# Fitting a nanobody to the helical face of a PIN-family toxin

The chemical problem at this site is to cover a hydrophobic surface while accommodating the charges around it. The target is a putative bacterial toxin-antitoxin system toxin component of the PIN family, possibly a single domain of it. Its helices present aromatic and aliphatic side chains interspersed with acidic and basic ones, and the neighbouring loops add further charges. All structures here are modelled, so every effect on binding is a prediction and not a measurement.

Target sequence: MKVVLDTNIYAAAFATRGLCCDVYETCLSNHSIVIGMEILKEIRKVFSKKLKMPDEIIDRIIELIKSSCEIVIPAVIEKRVCRDHTDLHVIGTAVAGRVDCLVTGDSDLLTLHKYKWIEILSPREFWDRLSG

Starting nanobody: QVQLQESGGGLVQAGGSLKLSCTASGLFFKWYYMGWFRQIARKKREFVASISPGGGSTNYLDSVKGRFIISRDDAKNTLYLQMNSLKPEDTAVYYCAAGVGMITGRRISEYDYWGQGTQVTVSS

Backbone model:
């Protein structure tokens, strides 16, 4: 399965032991992760500002993500698709990567449920899909 | 300059215990997976134990489960290995290692920094 993980999934996965950590680890081991440069920029900001992660550690994590993920240029998405236009690049990344799922905790993205062939799932919904 | 310094090795009788320490400097210790590896003479280094950042996840070589306990003190930048019920086959040079972004920390290639090693010798 090909997936896009939203920035906050990465933030939660590296901050605490929990569901997002399990989601990230299973995607690395058993699936394919697609990522865009805009998501990578957001990861750096969140890791630095919210997690207080030193730049040295952020650089190494970004390097590991780049080496283990498929990097794409996000497709252009119509602004009316999301109320929060800052989420458009996440959908655009999922389209450009032709992914099966977009995993996110963002309620605006989750209310779409689906965009084109792409299912938009919470971490819990994604995990339950793999288990069931 | 990152440095990892092991201590606490030595000679002990079978059935005895030792506690290894590894002090780290020049890195943001709390964000690193930490691991212990050992090298028996003329063999490759083998995984012994690993512990995640924050201490929430540990992994052990099957032959040491229940006998060895890995722990960390992030305030002191120190990694520990409590080794109980030691056997002659535990005789090795023990290495401390540090790396970032690992799933389990079992592979040598996942670690960026290594200590010089401390000798543990278990007599029968």
């Amino acid at each position: 399965m090909k997936v896009v993980l939203d920035t906050n999934i990465y933030a939660a996965a590296f901050a605490t032991r929990g569901l997002c950590c399990d989601v990230y680890e299973t995607c690395l081991s058993n699936h394919s992760i697609v990522i865009g440069m805009e998501i990578l920029k957001e990861i750096r900001k969140v890791f630095s500002k919210k997690l207080k992660m030193p730049d040295e550690i952020i650089d190494r994590i970004i390097e590991l993500i780049k080496s283990s993920c498929e990097i794409v240029i996000p497709a252009v998405i119509e602004k009316r698709v999301c109320r929060d236009h800052t989420d458009l690049h996440v959908i655009g990344t999922a389209v450009a990567g032709r992914v099966d799922c977009l995993v996110t905790g963002d309620s605006d993205l989750l209310t779409l449920h689906k965009y084109k062939w792409i299912e938009i799932l919470s971490p819990r919904e994604f995990w339950d899909r793999l288990s069931g | 300059q990152v440095q990892l310094q092991e201590s606490g090795g030595g000679l002990v009788q079978a059935g005895g215990s030792l506690k290894l320490s590894c002090t780290a400097s020049g890195l943001f210790f709390k964000w690193y997976y930490m691991g212990w590896f050992r090298q028996i003479a003329r063999k490759k280094r083998e995984f012994v134990a690993s512990i995640s950042p924050g201490g929430g996840s540990t992994n052990y070589l099957d032959s040491v489960k229940g006998r060895f306990i890995i722990s960390r003190d992030d305030a002191k930048n120190t990694l520990y290995l409590q080794m109980n019920s030691l056997k002659p086959e535990d005789t090795a040079v023990y290495y401390c290692a540090a790396g970032v972004g690992m799933i389990t920390g079992r592979r040598i290639s996942e670690y960026d920094y290594w200590g010089q090693g401390t000798q543990v010798t278990v007599s029968s």

Residues are numbered sequentially along each chain, without an antibody numbering scheme. Each round makes one replacement in the parent, meaning the best binder so far.

## 1. p.Gly101Ala

If we introduce p.Gly101Ala into CDR3, the prediction is looser binding. The parent's glycine only grazes target Phe14 and Leu64, and with alanine the binder finds no reliable placement. Even a methyl group may crowd this spot, or the loop may need a backbone shape that glycine adopts most easily. Gly101 stays.

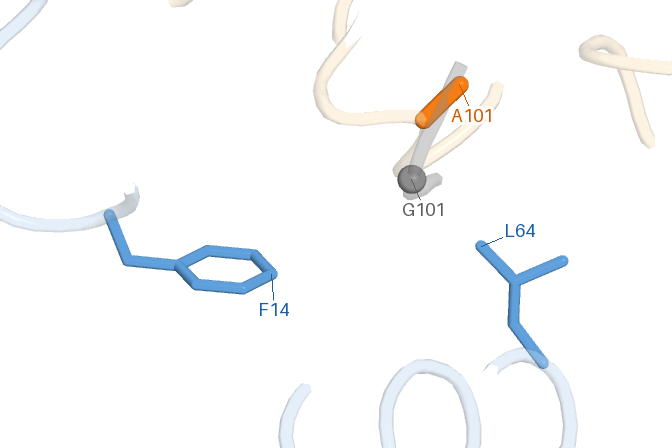
The p.Gly101Ala replacement beside target Phe14 and Leu64, with the old side chain gray, the new one orange and target residues blue. Here and below, any dashes link polar atoms that lie close in one sampled model; the text counts only contacts that most of the models share.

## 2. p.Trp31Pro

Compared with the parent, the binder carrying p.Trp31Pro in CDR1 shows a large loss of predicted affinity. Tryptophan lies against target Met53, Pro54 and Ile57, a nonpolar patch where a loop meets a helix. The proline variant has no dependable pose. Proline removes the broad indole surface and constrains the backbone, and either could matter. The parent is kept.

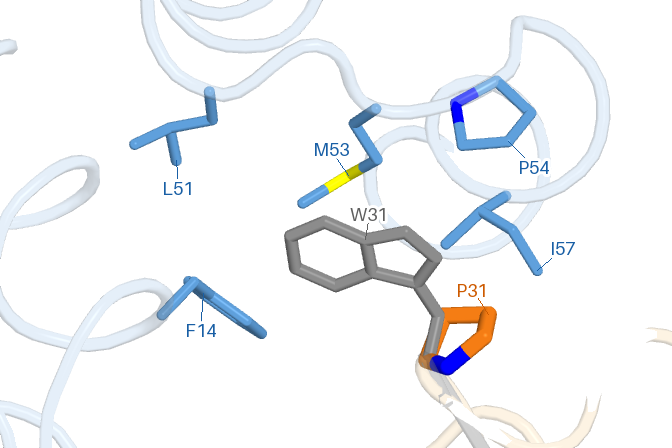
The p.Trp31Pro variant laid onto the parent's pose, near target Met53, Pro54 and Ile57.

## 3. p.Trp31Val

The modelled grip of the p.Trp31Val variant loosens sharply. Valine keeps this CDR1 position hydrophobic without proline's ring constraint, yet its complex is also uncertain. A short, branched side chain probably cannot span target Met53, Pro54 and Ile57 as the indole does. Trp31 remains.

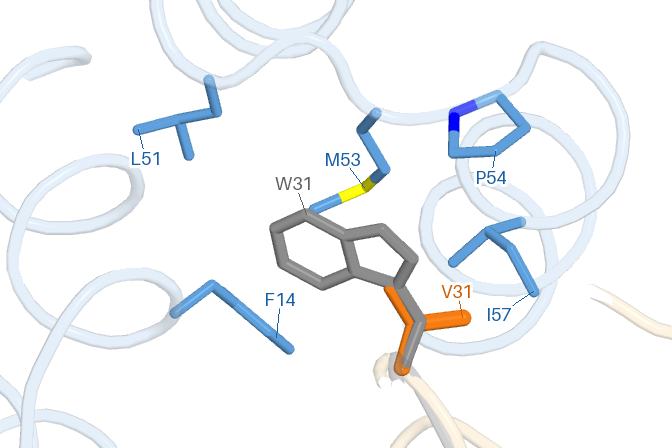
The p.Trp31Val variant superposed on the parent's pose, with target Phe14, Met53, Pro54 and Ile57.

## 4. p.Gly101Leu

With p.Gly101Leu, the predicted association with the target seems to deteriorate. Leucine might in principle turn glycine's glancing contact with target Phe14 and Leu64 into hydrophobic packing, but no convincing arrangement emerges. Together with alanine, this suggests that CDR3 has little tolerance for a side chain here. The parent is unchanged.

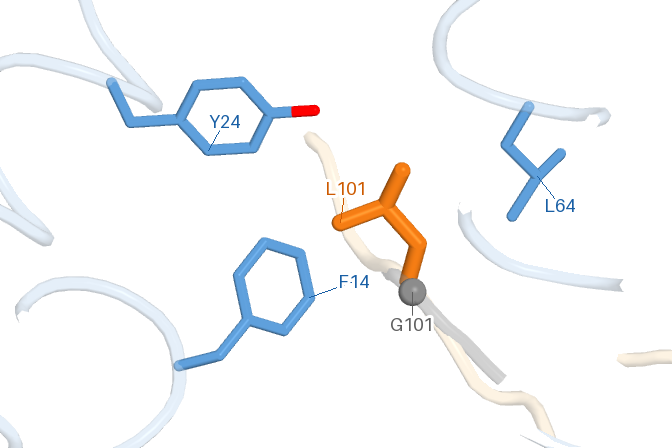
The p.Gly101Leu replacement among target Phe14, Tyr24 and Leu64.

## 5. p.Tyr33Gln

After p.Tyr33Gln in CDR1, the computed affinity is about the same. Tyrosine merely brushes target Arg17, and glutamine makes no lasting contact with the target. The ring therefore appears to contribute little to this interface. With nothing gained, Tyr33 is retained.

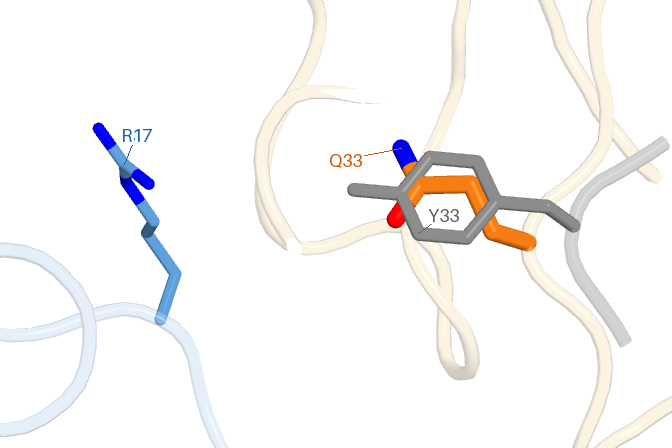
The p.Tyr33Gln replacement near target Arg17.

## 6. p.Asp112Asn

Predicted affinity after p.Asp112Asn stands below that of the parent. This CDR3 aspartate rests against target Arg60 and forms a salt bridge with it, whereas the asparagine variant cannot be placed with confidence. The side chains are nearly the same size, which points to the lost negative charge as the likely cause. The replacement is dropped.

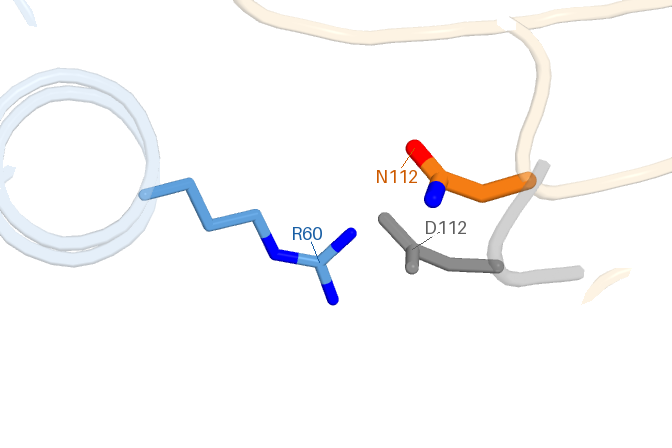
The p.Asp112Asn replacement opposite target Arg60.

## 7. p.Trp31Phe

If we introduce p.Trp31Phe, the model gives much looser binding. Tryptophan's contacts with target Met53, Pro54 and Ile57 give way to an unresolved binding mode. Aromatic character alone seems insufficient at this CDR1 position, perhaps because a single ring covers too little of the patch. The starting design is still the parent.

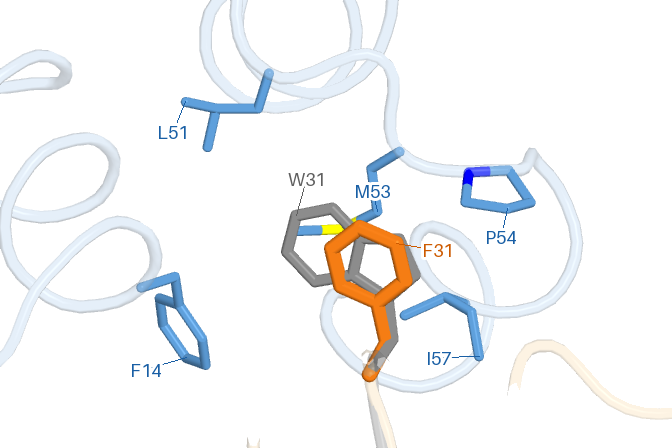
The p.Trp31Phe variant placed on the parent's pose, beside target Leu51, Met53, Pro54 and Ile57.

## 8. p.Ile103Tyr

Relative to the parent, the binder carrying p.Ile103Tyr in CDR3 shows a gain in predicted affinity. Isoleucine sits against the acidic target Glu25. Tyrosine instead meets target Leu28, a more natural partner for a nonpolar surface, and makes a backbone hydrogen bond to target Arg17.

Elsewhere, binder Trp31 gains contact with target Phe14, and binder Met102 with target Ala13 and Phe14. Binder Val100 and Asp112 stop packing against target Arg60, although the salt bridge persists. The benefit may thus come partly from a reseating of the loops. This variant becomes the parent.

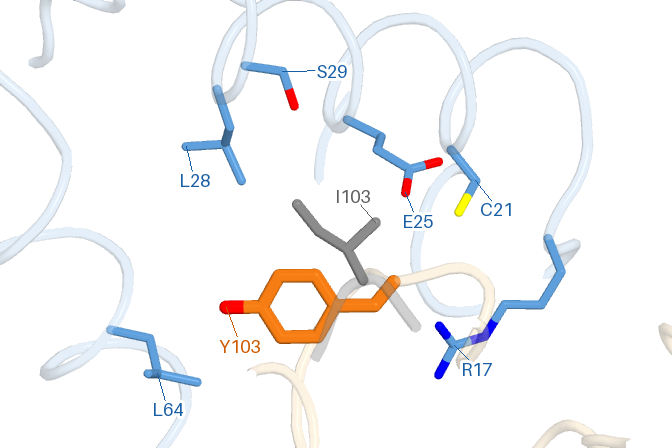
The p.Ile103Tyr replacement with target Arg17, Glu25 and Leu28.

## 9. p.Gly54Asn

The predicted grip of the p.Gly54Asn variant loosens. Glycine in CDR2 has no persistent target contact, while asparagine hydrogen-bonds to the backbone of target Ala15, and binder Val100 regains target Arg60. However, binder Trp31 loses its contact with target Lys52, binder Met102 leaves target Ile65, and binder Thr104 gives up a hydrogen bond to target Glu25. The new bond apparently costs more elsewhere than it returns, and Gly54 stays.

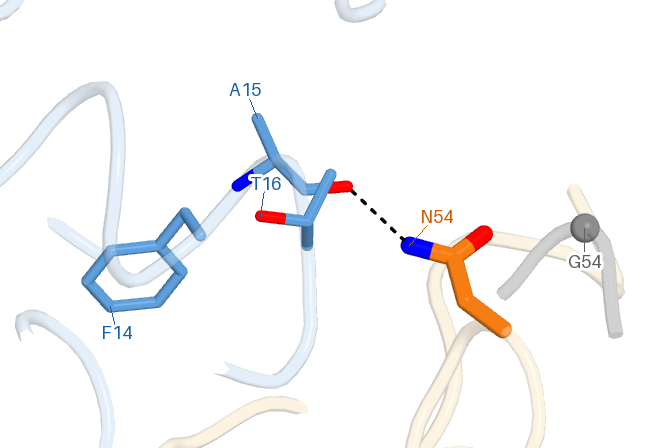
The p.Gly54Asn replacement alongside target Phe14, Ala15 and Thr16.

## 10. p.Met102Tyr

With p.Met102Tyr in CDR3, the modelled association seems to deteriorate severely. Methionine nestles among target Tyr10, Ala13, Phe14, Tyr24 and Ile65, but the tyrosine variant settles into no credible complex. A flexible, nonpolar chain can follow the contours of such a pocket, where a rigid ring with a hydroxyl probably fits poorly. Met102 is kept.

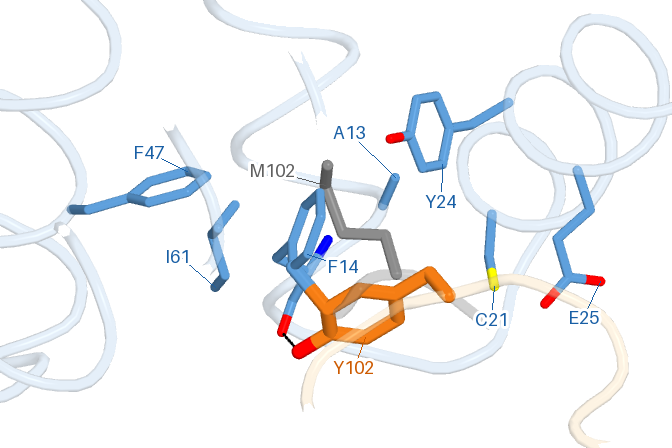
The p.Met102Tyr replacement amid target Ala13, Phe14, Tyr24, Phe47 and Ile61.

## 11. p.Trp31Tyr

After p.Trp31Tyr, the expected affinity is far lower. In the current parent, this CDR1 tryptophan touches target Phe14 and Lys52 as well as Met53, Pro54 and Ile57. With tyrosine, the binder's position is uncertain. Adding a hydroxyl to a single ring does not appear to make up for the indole's breadth, so the parent stands.

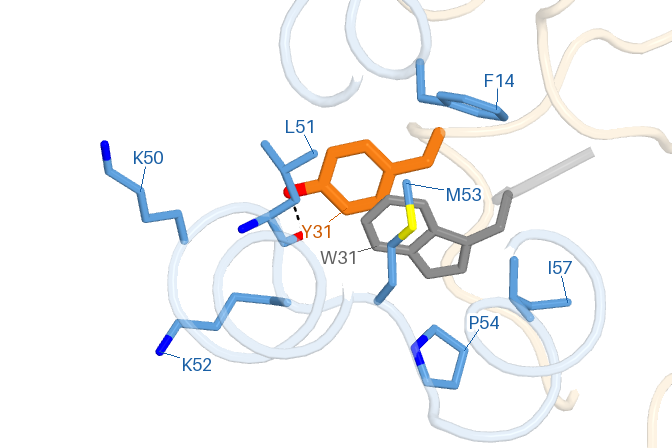
The p.Trp31Tyr replacement near target Phe14, Lys52, Met53, Pro54 and Ile57.

## 12. p.Tyr32Leu

Computed affinity after p.Tyr32Leu stands well below that of the parent. This CDR1 tyrosine leans on target Ile57, and the leucine variant yields no trustworthy pose. That contact alone does not explain so large an effect, since leucine is also a reasonable partner for isoleucine. The ring may additionally support the binder's loops. Tyr32 remains.

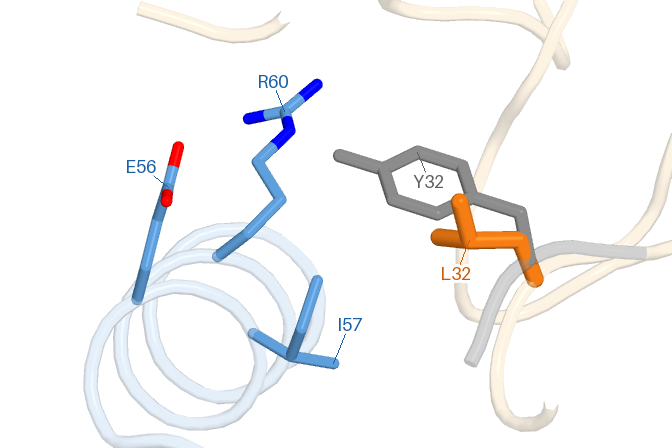
The p.Tyr32Leu replacement next to target Glu56, Ile57 and Arg60.

## 13. p.Asp112Glu

If we introduce p.Asp112Glu into CDR3, what the model shows is tighter binding. Both acids form a salt bridge with target Arg60, so the contacts do not account for the difference. Glutamate preserves the charge that asparagine removes, and its extra methylene may let it reach the arginine with less strain. The new parent carries Tyr103 and Glu112.

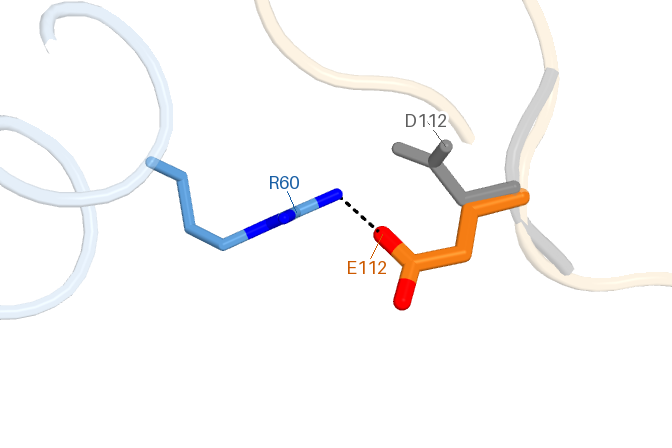
The p.Asp112Glu replacement facing target Arg60.

## 14. p.Thr104Gly

Against the parent, the binder carrying p.Thr104Gly in CDR3 shows a steep loss of predicted affinity. Threonine lies on target Glu25 and hydrogen-bonds to it through both side chain and backbone. The glycine variant has no well-defined pose. Removing the side chain takes away a polar anchor and probably makes the loop more mobile. The replacement is not adopted.

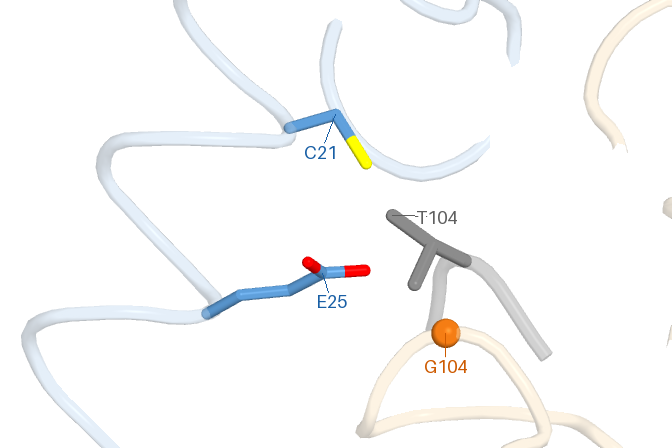
The p.Thr104Gly replacement beside target Cys21 and Glu25.

## 15. p.Trp31Tyr

The modelled grip of the p.Trp31Tyr variant, now made in the parent containing Glu112, loosens greatly. This time the complex can be interpreted. Tyrosine keeps contact with target Met53, Pro54 and Ile57 and hydrogen-bonds to the backbone of target Lys52, but lacks tryptophan's packing against Phe14 and Lys52. Binder Met102 also shifts, gaining target Tyr10 and losing Ile61.

As with the other smaller residues tried here, the likely shortfall is nonpolar coverage, which the hydrogen bond does not seem to repay. Trp31 is retained.

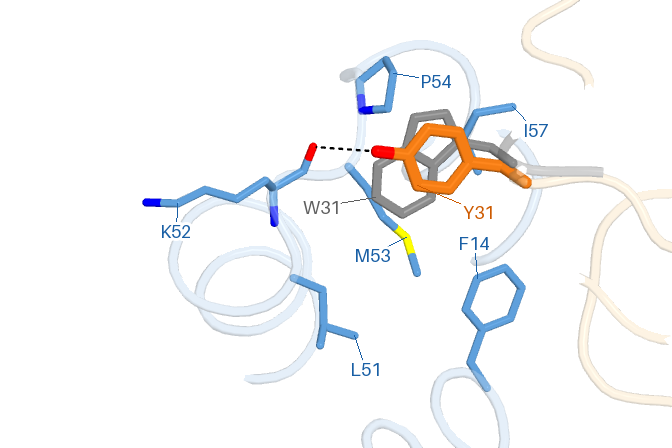
The p.Trp31Tyr replacement with target Phe14, Lys52, Met53, Pro54 and Ile57 around it.

## 16. p.Thr104Gln

With p.Thr104Gln in CDR3, the predicted association seems to improve. Threonine engages only target Glu25. Glutamine gives up the side-chain hydrogen bond to that residue but keeps the backbone bond and the packing. It also rests on target Cys21 and hydrogen-bonds to target Asp22 and the backbone of Arg17.

A longer side chain that both donates and accepts hydrogen bonds plausibly suits this polar junction of loop and helix, where glycine offers no such reach. Gln104 joins Tyr103 and Glu112 in the parent.

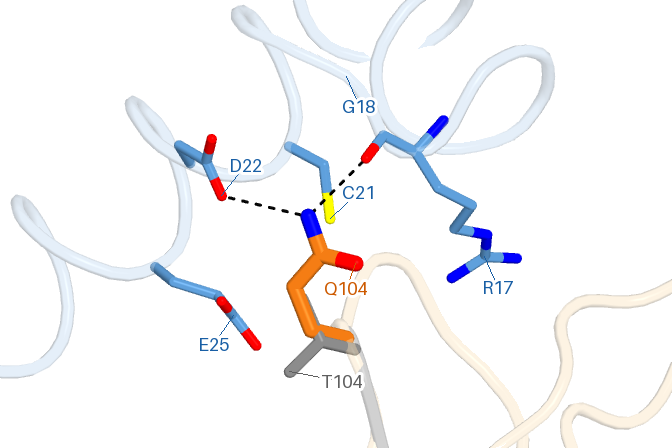
The p.Thr104Gln replacement among target Arg17, Cys21, Asp22 and Glu25.

## 17. p.Gly101His

After p.Gly101His in CDR3, the predicted affinity is much lower. The parent's glycine now makes a backbone hydrogen bond to target Arg17, while the histidine variant cannot be positioned reliably. Histidine has the same backbone groups, so crowding or an altered loop shape is the more likely explanation, consistent with alanine and leucine. Gly101 stays.

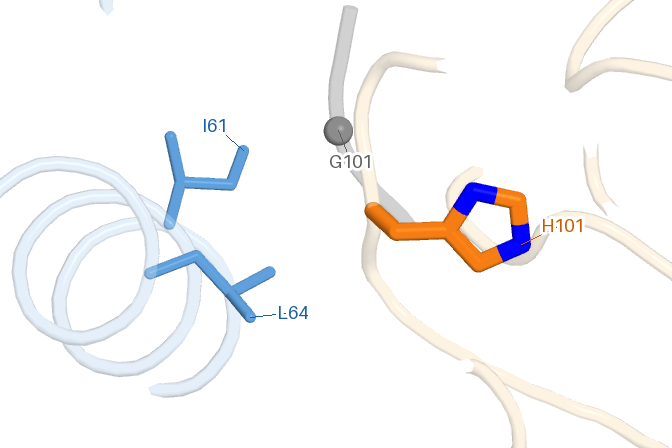
The p.Gly101His replacement near target Ile61 and Leu64.

## The resulting design

The best binder is the one from round 16, carrying p.Ile103Tyr, p.Thr104Gln and p.Asp112Glu, all in CDR3. It is predicted to bind far better than the starting nanobody, and its interface is modelled with confidence.

Final sequence: QVQLQESGGGLVQAGGSLKLSCTASGLFFKWYYMGWFRQIARKKREFVASISPGGGSTNYLDSVKGRFIISRDDAKNTLYLQMNSLKPEDTAVYYCAAGVGMYQGRRISEYEYWGQGTQVTVSS

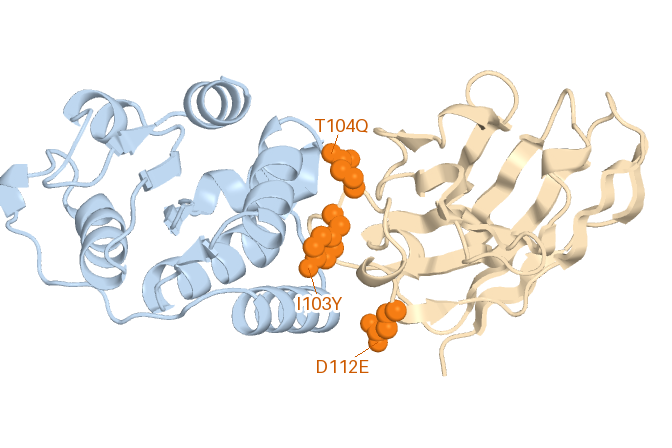
The whole final complex, with the target pale blue, the binder pale orange and the side chains that differ from the start shown as orange spheres.

## What this target wants from a binder

The predictions favor a hydrophobic centre built on binder Trp31 and Met102. The broad indole covers target Phe14, Lys52, Met53, Pro54 and Ile57, while the flexible methionine fits among target Ala13, Phe14, Tyr24, Phe47, Ile61 and Ile65. Binder Tyr32 is also worth keeping, as it rests on target Ile57 and, in the final model, hydrogen-bonds to target Arg60.

Around that centre, the models favor an acid at binder position 112, preferably glutamate, paired with target Arg60. At 104 they prefer glutamine, which links target Arg17, Cys21, Asp22 and Glu25, and at 103 a tyrosine against target Leu28. The backbones of binder Gly101 and Tyr103 both bond to target Arg17.

They disfavor smaller residues at binder position 31, leucine at 32, tyrosine at 102, glycine at 104, a neutral amide at 112, and every side chain tried in place of Gly101 or Gly54. Binder position 33 tolerates glutamine, while binder Glu110 sits near the like-charged target Glu25 and remains untested. Above all, the predictions argue against adding a hydrogen bond at the expense of the central nonpolar packing.